# Editing an antibody Fv against an ArsR/SmtB family regulator

The target is a metalloregulator ArsR/SmtB family transcription factor from Eubacteriales.

Target sequence: MKYEKSDLLDKKFKALANPTRREILILLSKKPLNAGEIATKFTISFASISHHLQKLEASKLIISRHIGINIQYSLCISEFEEIYLWIANLI

Starting Fv, with the heavy chain (HC) and light chain (LC) each numbered sequentially: VH: QVQLQQSGAELAKPGASVNLSCKASGYTFTRYSMHWVKQRPGQGLEWIGYIFPGLDHISYNQQFKDKATLTADKSSSTAYMQLSRLTYEDSSVYYCARRAPPYYEDSKDYVVWGTGTTVTVSS VL: DVLMTQIPLSLPVSLGDQASISCRSSQNFSGDFAKRYLEWYLQKPGQSPKLLIYKASNRASGVPDRFSGSGSGTDFTLKISRVEAEDLGVYYCFQALYEPFTFGSGTKLEIK

Folding the sequences together gives this model.
Amino acid sequence: MKYEKSDLLDKKFKALANPTRREILILLSKKPLNAGEIATKFTISFASISHHLQKLEASKLIISRHIGINIQYSLCISEFEEIYLWIANLI
Amino acid sequence: QVQLQQSGAELAKPGASVNLSCKASGYTFTRYSMHWVKQRPGQGLEWIGYIFPGLDHISYNQQFKDKATLTADKSSSTAYMQLSRLTYEDSSVYYCARRAPPYYEDSKDYVVWGTGTTVTVSS
Amino acid sequence: DVLMTQIPLSLPVSLGDQASISCRSSQNFSGDFAKRYLEWYLQKPGQSPKLLIYKASNRASGVPDRFSGSGSGTDFTLKISRVEAEDLGVYYCFQALYEPFTFGSGTKLEIK
Repeated sequence: MKYEKSDLLDKKFKALANPTRREILILLSKKPLNAGEIATKFTISFASISHHLQKLEASKLIISRHIGINIQYSLCISEFEEIYLWIANLI
Repeated sequence: QVQLQQSGAELAKPGASVNLSCKASGYTFTRYSMHWVKQRPGQGLEWIGYIFPGLDHISYNQQFKDKATLTADKSSSTAYMQLSRLTYEDSSVYYCARRAPPYYEDSKDYVVWGTGTTVTVSS
Repeated sequence: DVLMTQIPLSLPVSLGDQASISCRSSQNFSGDFAKRYLEWYLQKPGQSPKLLIYKASNRASGVPDRFSGSGSGTDFTLKISRVEAEDLGVYYCFQALYEPFTFGSGTKLEIK
């Protein structure tokens, strides 16, 4: 099994190394949400939530798309498969 | 090496259900996604959905969520698609296709297609 | 849904000609992310589709180097430098990033 050499795997691990970002991912695993909907689940500022979403999007673990006037976030499951396979090949 | 053996042709009446199978060999079944694709006679390709057996994850094209049910049997390395409440519009060839993750470098096994199963809905 | 528009729908050629097929997405695929999830398939008469190009520009195993893929953003192109008889059939682009994943409408490559 071959893996593409990529700095993206590092970005994914760095993105996962934060409890708020992991909670955001759990919310998105249930359904796609916009930033406002995500922010209602936390006590931190909207600016902090937006920063976390930027980190997650840069890691490719989430994607955004325009639906009408809203920006909706969802998991990119195919990008999570890289992490799964990396772990599976260790064990 | 990688092979996807699909079940034989199905002839069914409107309102019935059929169960299509896609038996995989030559790779680790739980580490790749299995996709299903519809092609009406003389028409293009429509993505139905996929199952990723290793994560027990299933995703559907919403147009098919009330038509198709995807399952997998890890012990036999077989993916299944049940088509329910058949209509004449369901008459098509149905393909399974196994996809590697997007960061794989091995081009020979990136996507492999089955040979297709023809479903004919006729009264 | 992301619409993948192929042009032309029918492409008559003589053997040995160059051929070019365009695929345009209704959603902008930013940067290298689009390159990870864009593919080209050939379906010869009576056969299953077969992967030609993955990640926008990588040739699948066994695909001759007369096939090349390029593009980014919303615009992607498949080129065949010298068409051979074995190249005839229907070509599809495909995006596997935004669910539902979608194929282009197809381009039939056929003899004049």

All structures and binding outcomes here are computed predictions, and none comes from an assay.

## HC loops at the target's two ends

The first candidate, HC E105D, is predicted to be tolerated, with no real change. HC Glu105 packs against target Tyr3 and Glu4. The shorter Asp gives up Tyr3 and forms a backbone hydrogen bond with target Lys2, but its negative charge lies near Glu4. These effects may cancel, and the starting design remains the current lead.

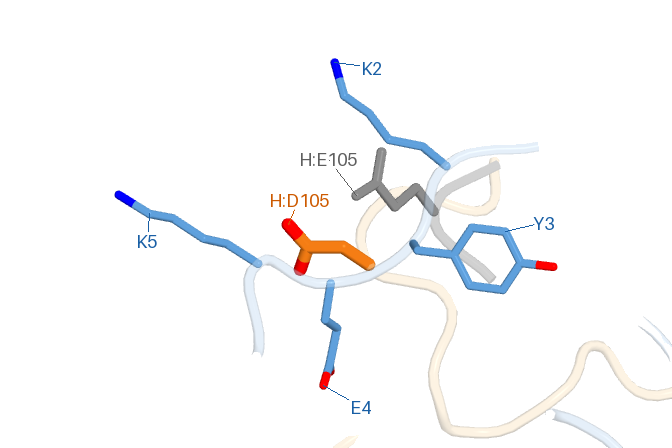
HC E105D beside target Lys2, Tyr3 and Glu4, with the old side chain gray, the new one orange and the target blue. Dashes in these pictures mark polar contacts in a single prediction; the text follows the consensus of the predictions, so the two can differ.

HC T30D is also predicted to be neutral and is not kept. Thr and Asp both merely graze target Tyr84, so little seems to be at stake. Elsewhere, HC Glu105 loses its packing on target Glu4.

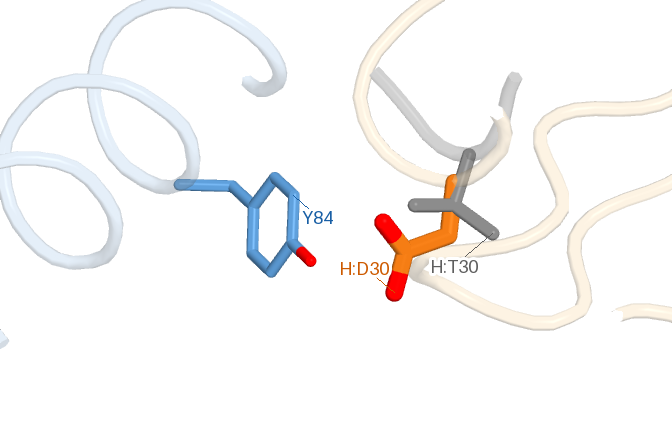
HC T30D near target Tyr84.

Combining HC Y50W with HC E105D is predicted to be advantageous, and this candidate becomes the current lead. HC Tyr50 hardly reaches target Ile77, whereas the larger Trp ring packs against Ile77 and Glu81. HC Asp105 again bonds to the target's Lys2 backbone. Since E105D alone is neutral, Trp is the likelier source of the gain.

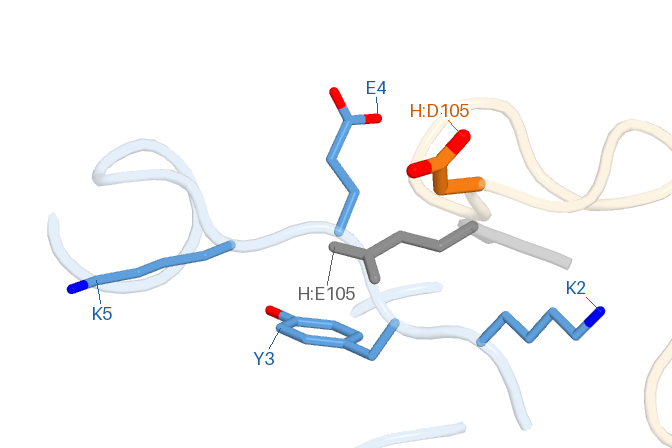
HC E105D with target Lys2, Tyr3, Glu4 and Lys5.

## CDR-H3 and its neighboring loops

HC Y103L with LC L97R is predicted to be severely damaging, and no reliable bound arrangement emerges. In the current lead, HC Tyr103 packs against target Tyr3, Glu81, Glu82 and Leu85 and hydrogen-bonds to the target backbone, while LC Leu97 rests on target Ile63. One edit removes a ring and hydroxyl, and the other puts charge at a hydrophobic contact. Either could be responsible.

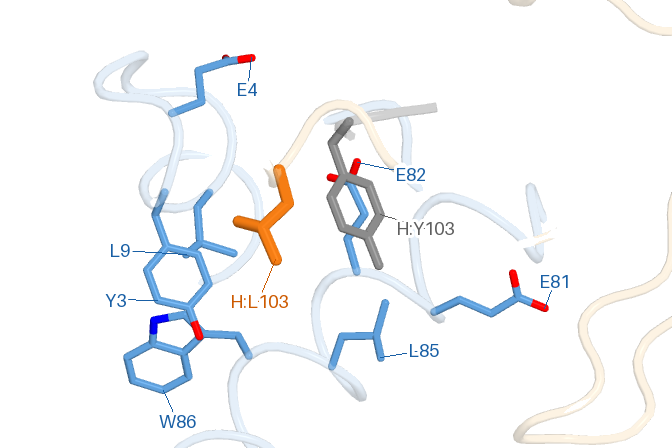
HC Y103L among target Tyr3, Glu4, Glu81, Glu82 and Leu85.

The pair HC T30D and HC F52V is predicted to be advantageous and is carried forward. HC Asp30 still only brushes target Tyr84. HC Phe52 packs on target Glu81 and Tyr84, and Val keeps just Glu81. HC Pro101 now meets Glu81 while HC Trp50 leaves it, and LC Phe33 gains packing on target Ile63. The smaller Val may let the loops settle differently, but neither edit is isolated on this background.

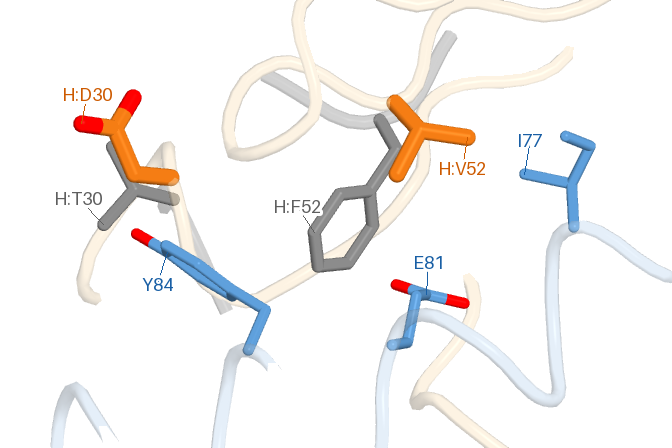
HC F52V and T30D with target Ile77, Glu81 and Tyr84.

For HC D106G plus LC R36P, the prediction is heavily damaging, with no dependable model of the complex. HC Asp106 packs on target Met1, and LC Arg36 forms a salt bridge with target Glu79. Gly removes a side chain and adds flexibility, while Pro removes the charge and constrains the backbone. Their effects cannot be separated.

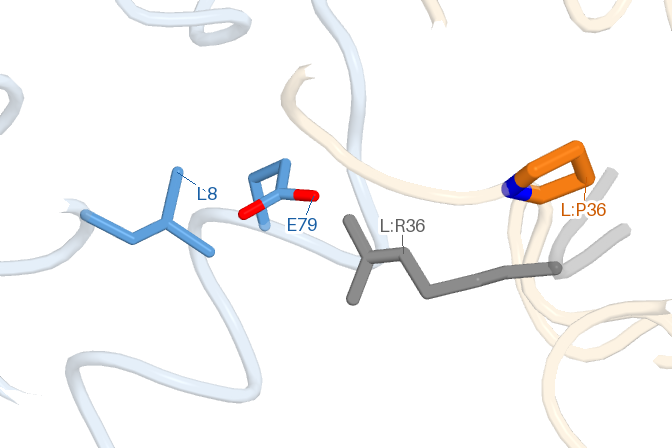
LC R36P near target Leu8 and Glu79.

HC P102I together with LC R36K is likewise predicted to be very damaging, leaving the binding geometry uncertain. HC Pro102 sits against target Ser78 and may help shape CDR-H3. Lys keeps the charge of LC Arg36 but offers less reach and fewer hydrogen-bond donors toward target Glu79. Either change could explain the loss.

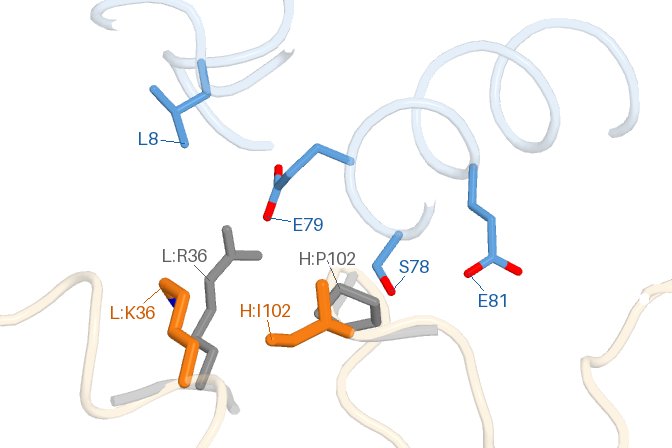
HC P102I and LC R36K laid onto the current lead's pose, near target Leu8, Ser78, Glu79 and Glu81.

## The Ile77 and Ile63 patches

The reversion HC W50Y is predicted to be strongly damaging. HC Trp50 packs on target Ile77, while Tyr only skims Ile77 and Glu81. HC Val52 also loses target Glu81, although HC Arg31 gains target Ala88. This single edit supports keeping Trp, probably because its broader ring fills the space better.

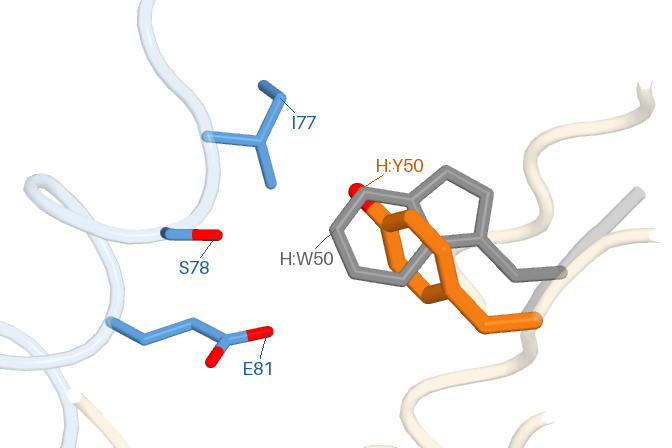
HC W50Y with target Ile77, Ser78 and Glu81.

On its own, LC L97R is predicted to be severely damaging, and the Fv finds no convincing placement. Leu suits the hydrophobic side chain of target Ile63, where a long, charged Arg probably fits poorly. This edit could therefore account for the earlier loss with HC Y103L, whose own effect remains unknown.

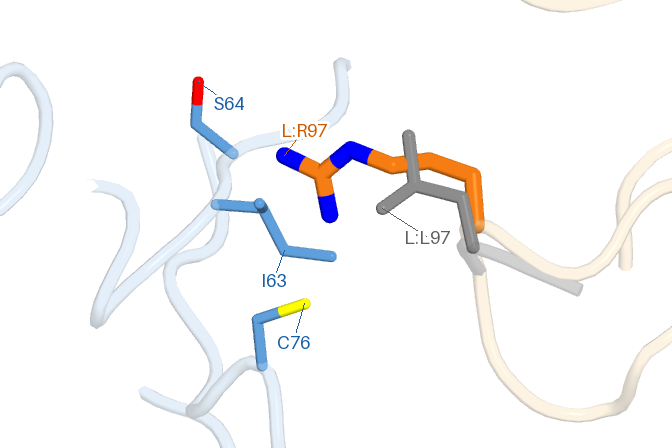
LC L97R laid onto the current lead's pose, beside target Ile63, Ser64 and Cys76.

LC Y37W with LC Y98F is predicted to do major damage, again without a trustworthy complex. LC Tyr37 packs on target Ser78 and hydrogen-bonds to Glu79, and LC Tyr98 lies against target Ile63 and Arg65. Both edits remove a hydroxyl, and Trp adds bulk. Disrupting the Glu79 bond is a plausible but unproven cause.

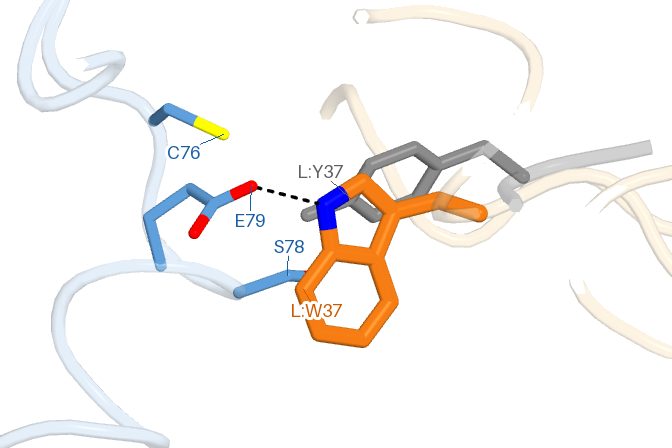
LC Y37W with target Cys76, Ser78 and Glu79.

A candidate carrying HC V52H and HC D105Y is predicted to be damaging, though less drastically. HC His52 keeps Val's packing on target Glu81, adds a hydrogen bond to it and reaches Tyr84, to which HC Asp30 also gains a backbone hydrogen bond. However, HC Tyr105 loses Asp's backbone bond to target Lys2 and only grazes Lys2 and Glu4, while HC Pro102 leaves target Ser78. The CDR-H3 losses may outweigh the gains.

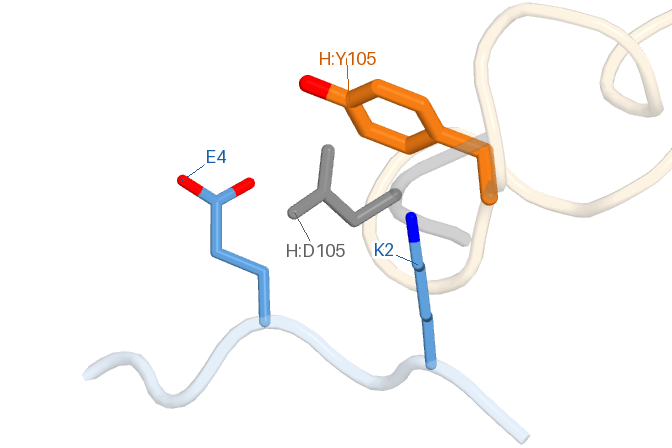
HC D105Y near target Lys2 and Glu4.

Applying HC D30T and HC W50Y together is predicted to be strongly damaging. HC Thr30 turns a glancing contact with target Tyr84 into a backbone hydrogen bond, and HC Tyr50 still packs on target Ile77. HC Arg31 gains target Ala88 and LC Gln27 gains target Arg65, but HC Val52 again loses target Glu81. These contacts explain little, though W50Y alone gives a loss in the same range.

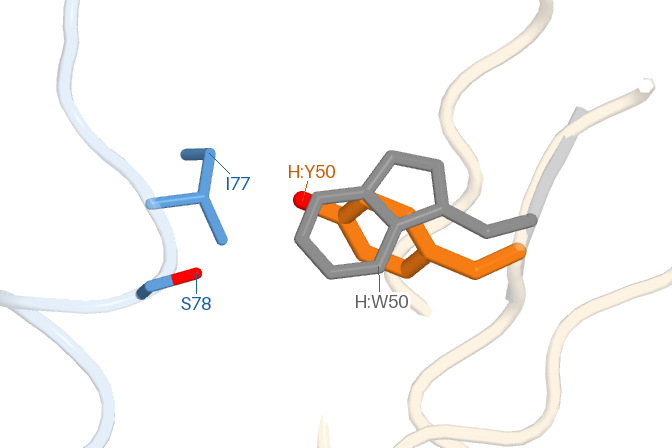
HC W50Y beside target Ile77 and Ser78.

## CDR-L1 and the outer HC loops

HC L55W combined with LC F33K is predicted to be highly damaging. HC Trp55 extends Leu's contact with target Tyr84 to Ile77, Phe80 and Glu81. HC Gly54 gains a backbone bond to Tyr84, while HC Val52 loses Glu81. LC Phe33 packs on target Lys60, Ile63 and Glu79, but Lys leaves that patch and only brushes target Glu4, Ser6 and Leu8. Losing the Phe ring may be the cost, although crowding by Trp is also possible.

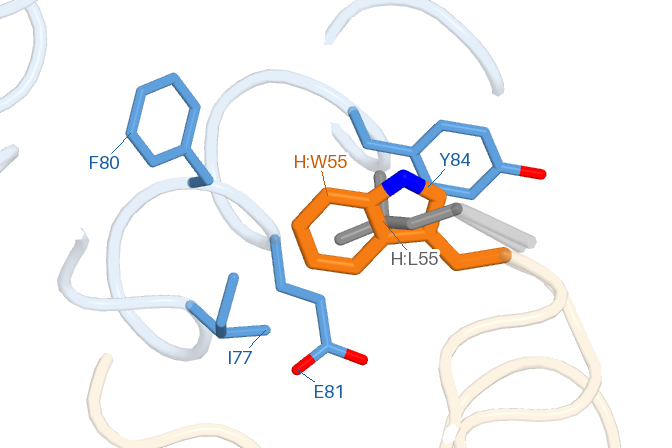
HC L55W against target Ile77, Phe80, Glu81 and Tyr84.

LC A34R is predicted to be advantageous and becomes the current lead. Neither Ala nor Arg makes steady contact with the target, but LC Gln27 gains a hydrogen bond to the backbone of target His66. The benefit may be indirect, through loop shape or longer-range attraction to the target's glutamates.

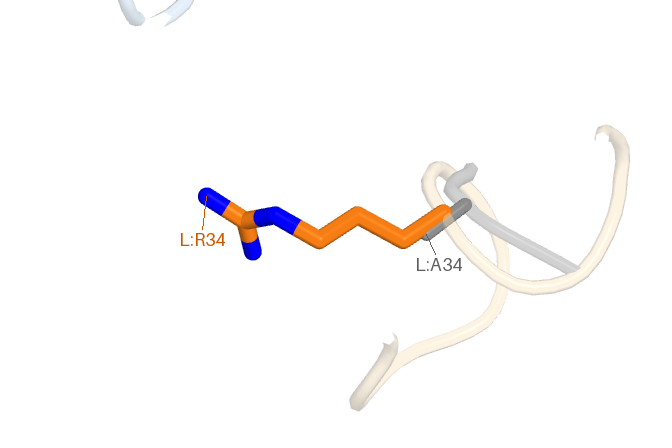
LC A34R, with no target residue close enough to be drawn.

With HC Y32F, the predicted effect is damaging, so Tyr stays. HC Tyr32 only just touches target Glu81, and Phe grazes Met1 and Glu81. The current lead's hydrogen bond between HC Asp30 and target Tyr84 disappears, suggesting that the Tyr32 hydroxyl helps position CDR-H1.

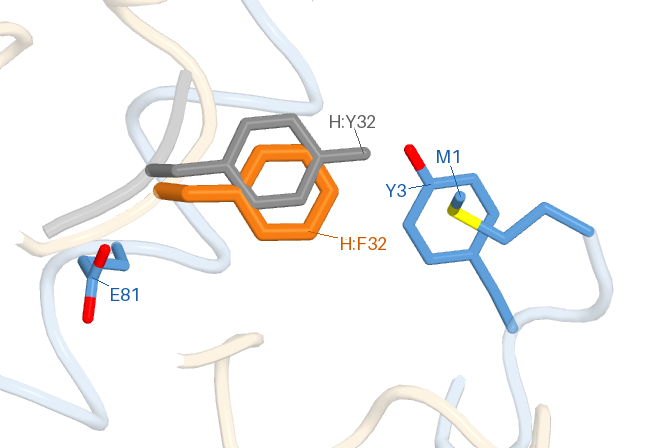
HC Y32F near target Met1, Tyr3 and Glu81.

## What this target wants from a binder

The best design carries HC T30D, Y50W, F52V and E105D plus LC A34R. It is predicted to bind far better than the start, with a confidently modelled interface.

Final sequences: VH: QVQLQQSGAELAKPGASVNLSCKASGYTFDRYSMHWVKQRPGQGLEWIGWIVPGLDHISYNQQFKDKATLTADKSSSTAYMQLSRLTYEDSSVYYCARRAPPYYDDSKDYVVWGTGTTVTVSS VL: DVLMTQIPLSLPVSLGDQASISCRSSQNFSGDFRKRYLEWYLQKPGQSPKLLIYKASNRASGVPDRFSGSGSGTDFTLKISRVEAEDLGVYYCFQALYEPFTFGSGTKLEIK

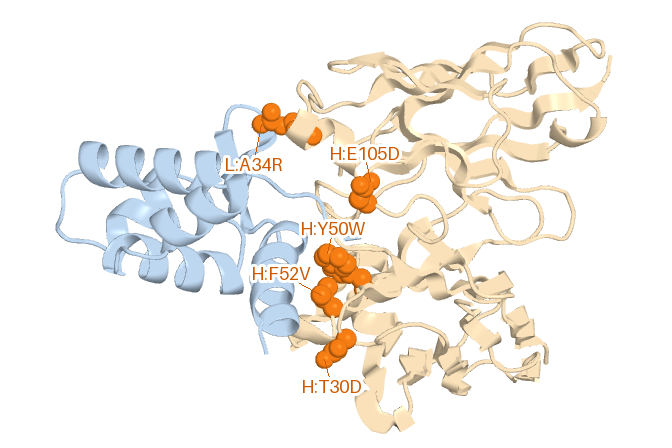
The final complex, with the target pale blue, the binder pale orange and side chains that differ from the start as orange spheres.

The predictions favor hydrophobic cover for the target's two contacted isoleucines: Trp at HC 50 for Ile77, and LC Leu97, flanked by Phe33 and Tyr98, for Ile63. Along the target's C-terminal helix, they favor compact HC Val52 on Glu81, with HC Leu55 and Asp30 at Tyr84 and HC Arg31 reaching Ala88 and Asn89.

The target's acidic residues are paired with hydrogen-bond donors and positive charge. HC Tyr103 and LC Tyr37 bond to Glu79, while LC Arg36 and Lys55 form salt bridges with Glu4. HC Tyr103 and Asp105 also pair with the target's N-terminal backbone. Most of these contacts are supported only by the modelled structure or by paired edits.

The clearest edits to avoid in these predictions are LC L97R, HC W50Y and HC Y32F. Extra bulk or extra contacts do not guarantee a predicted gain, and residues with little direct contact, such as HC Tyr32 and LC Arg34, can still matter.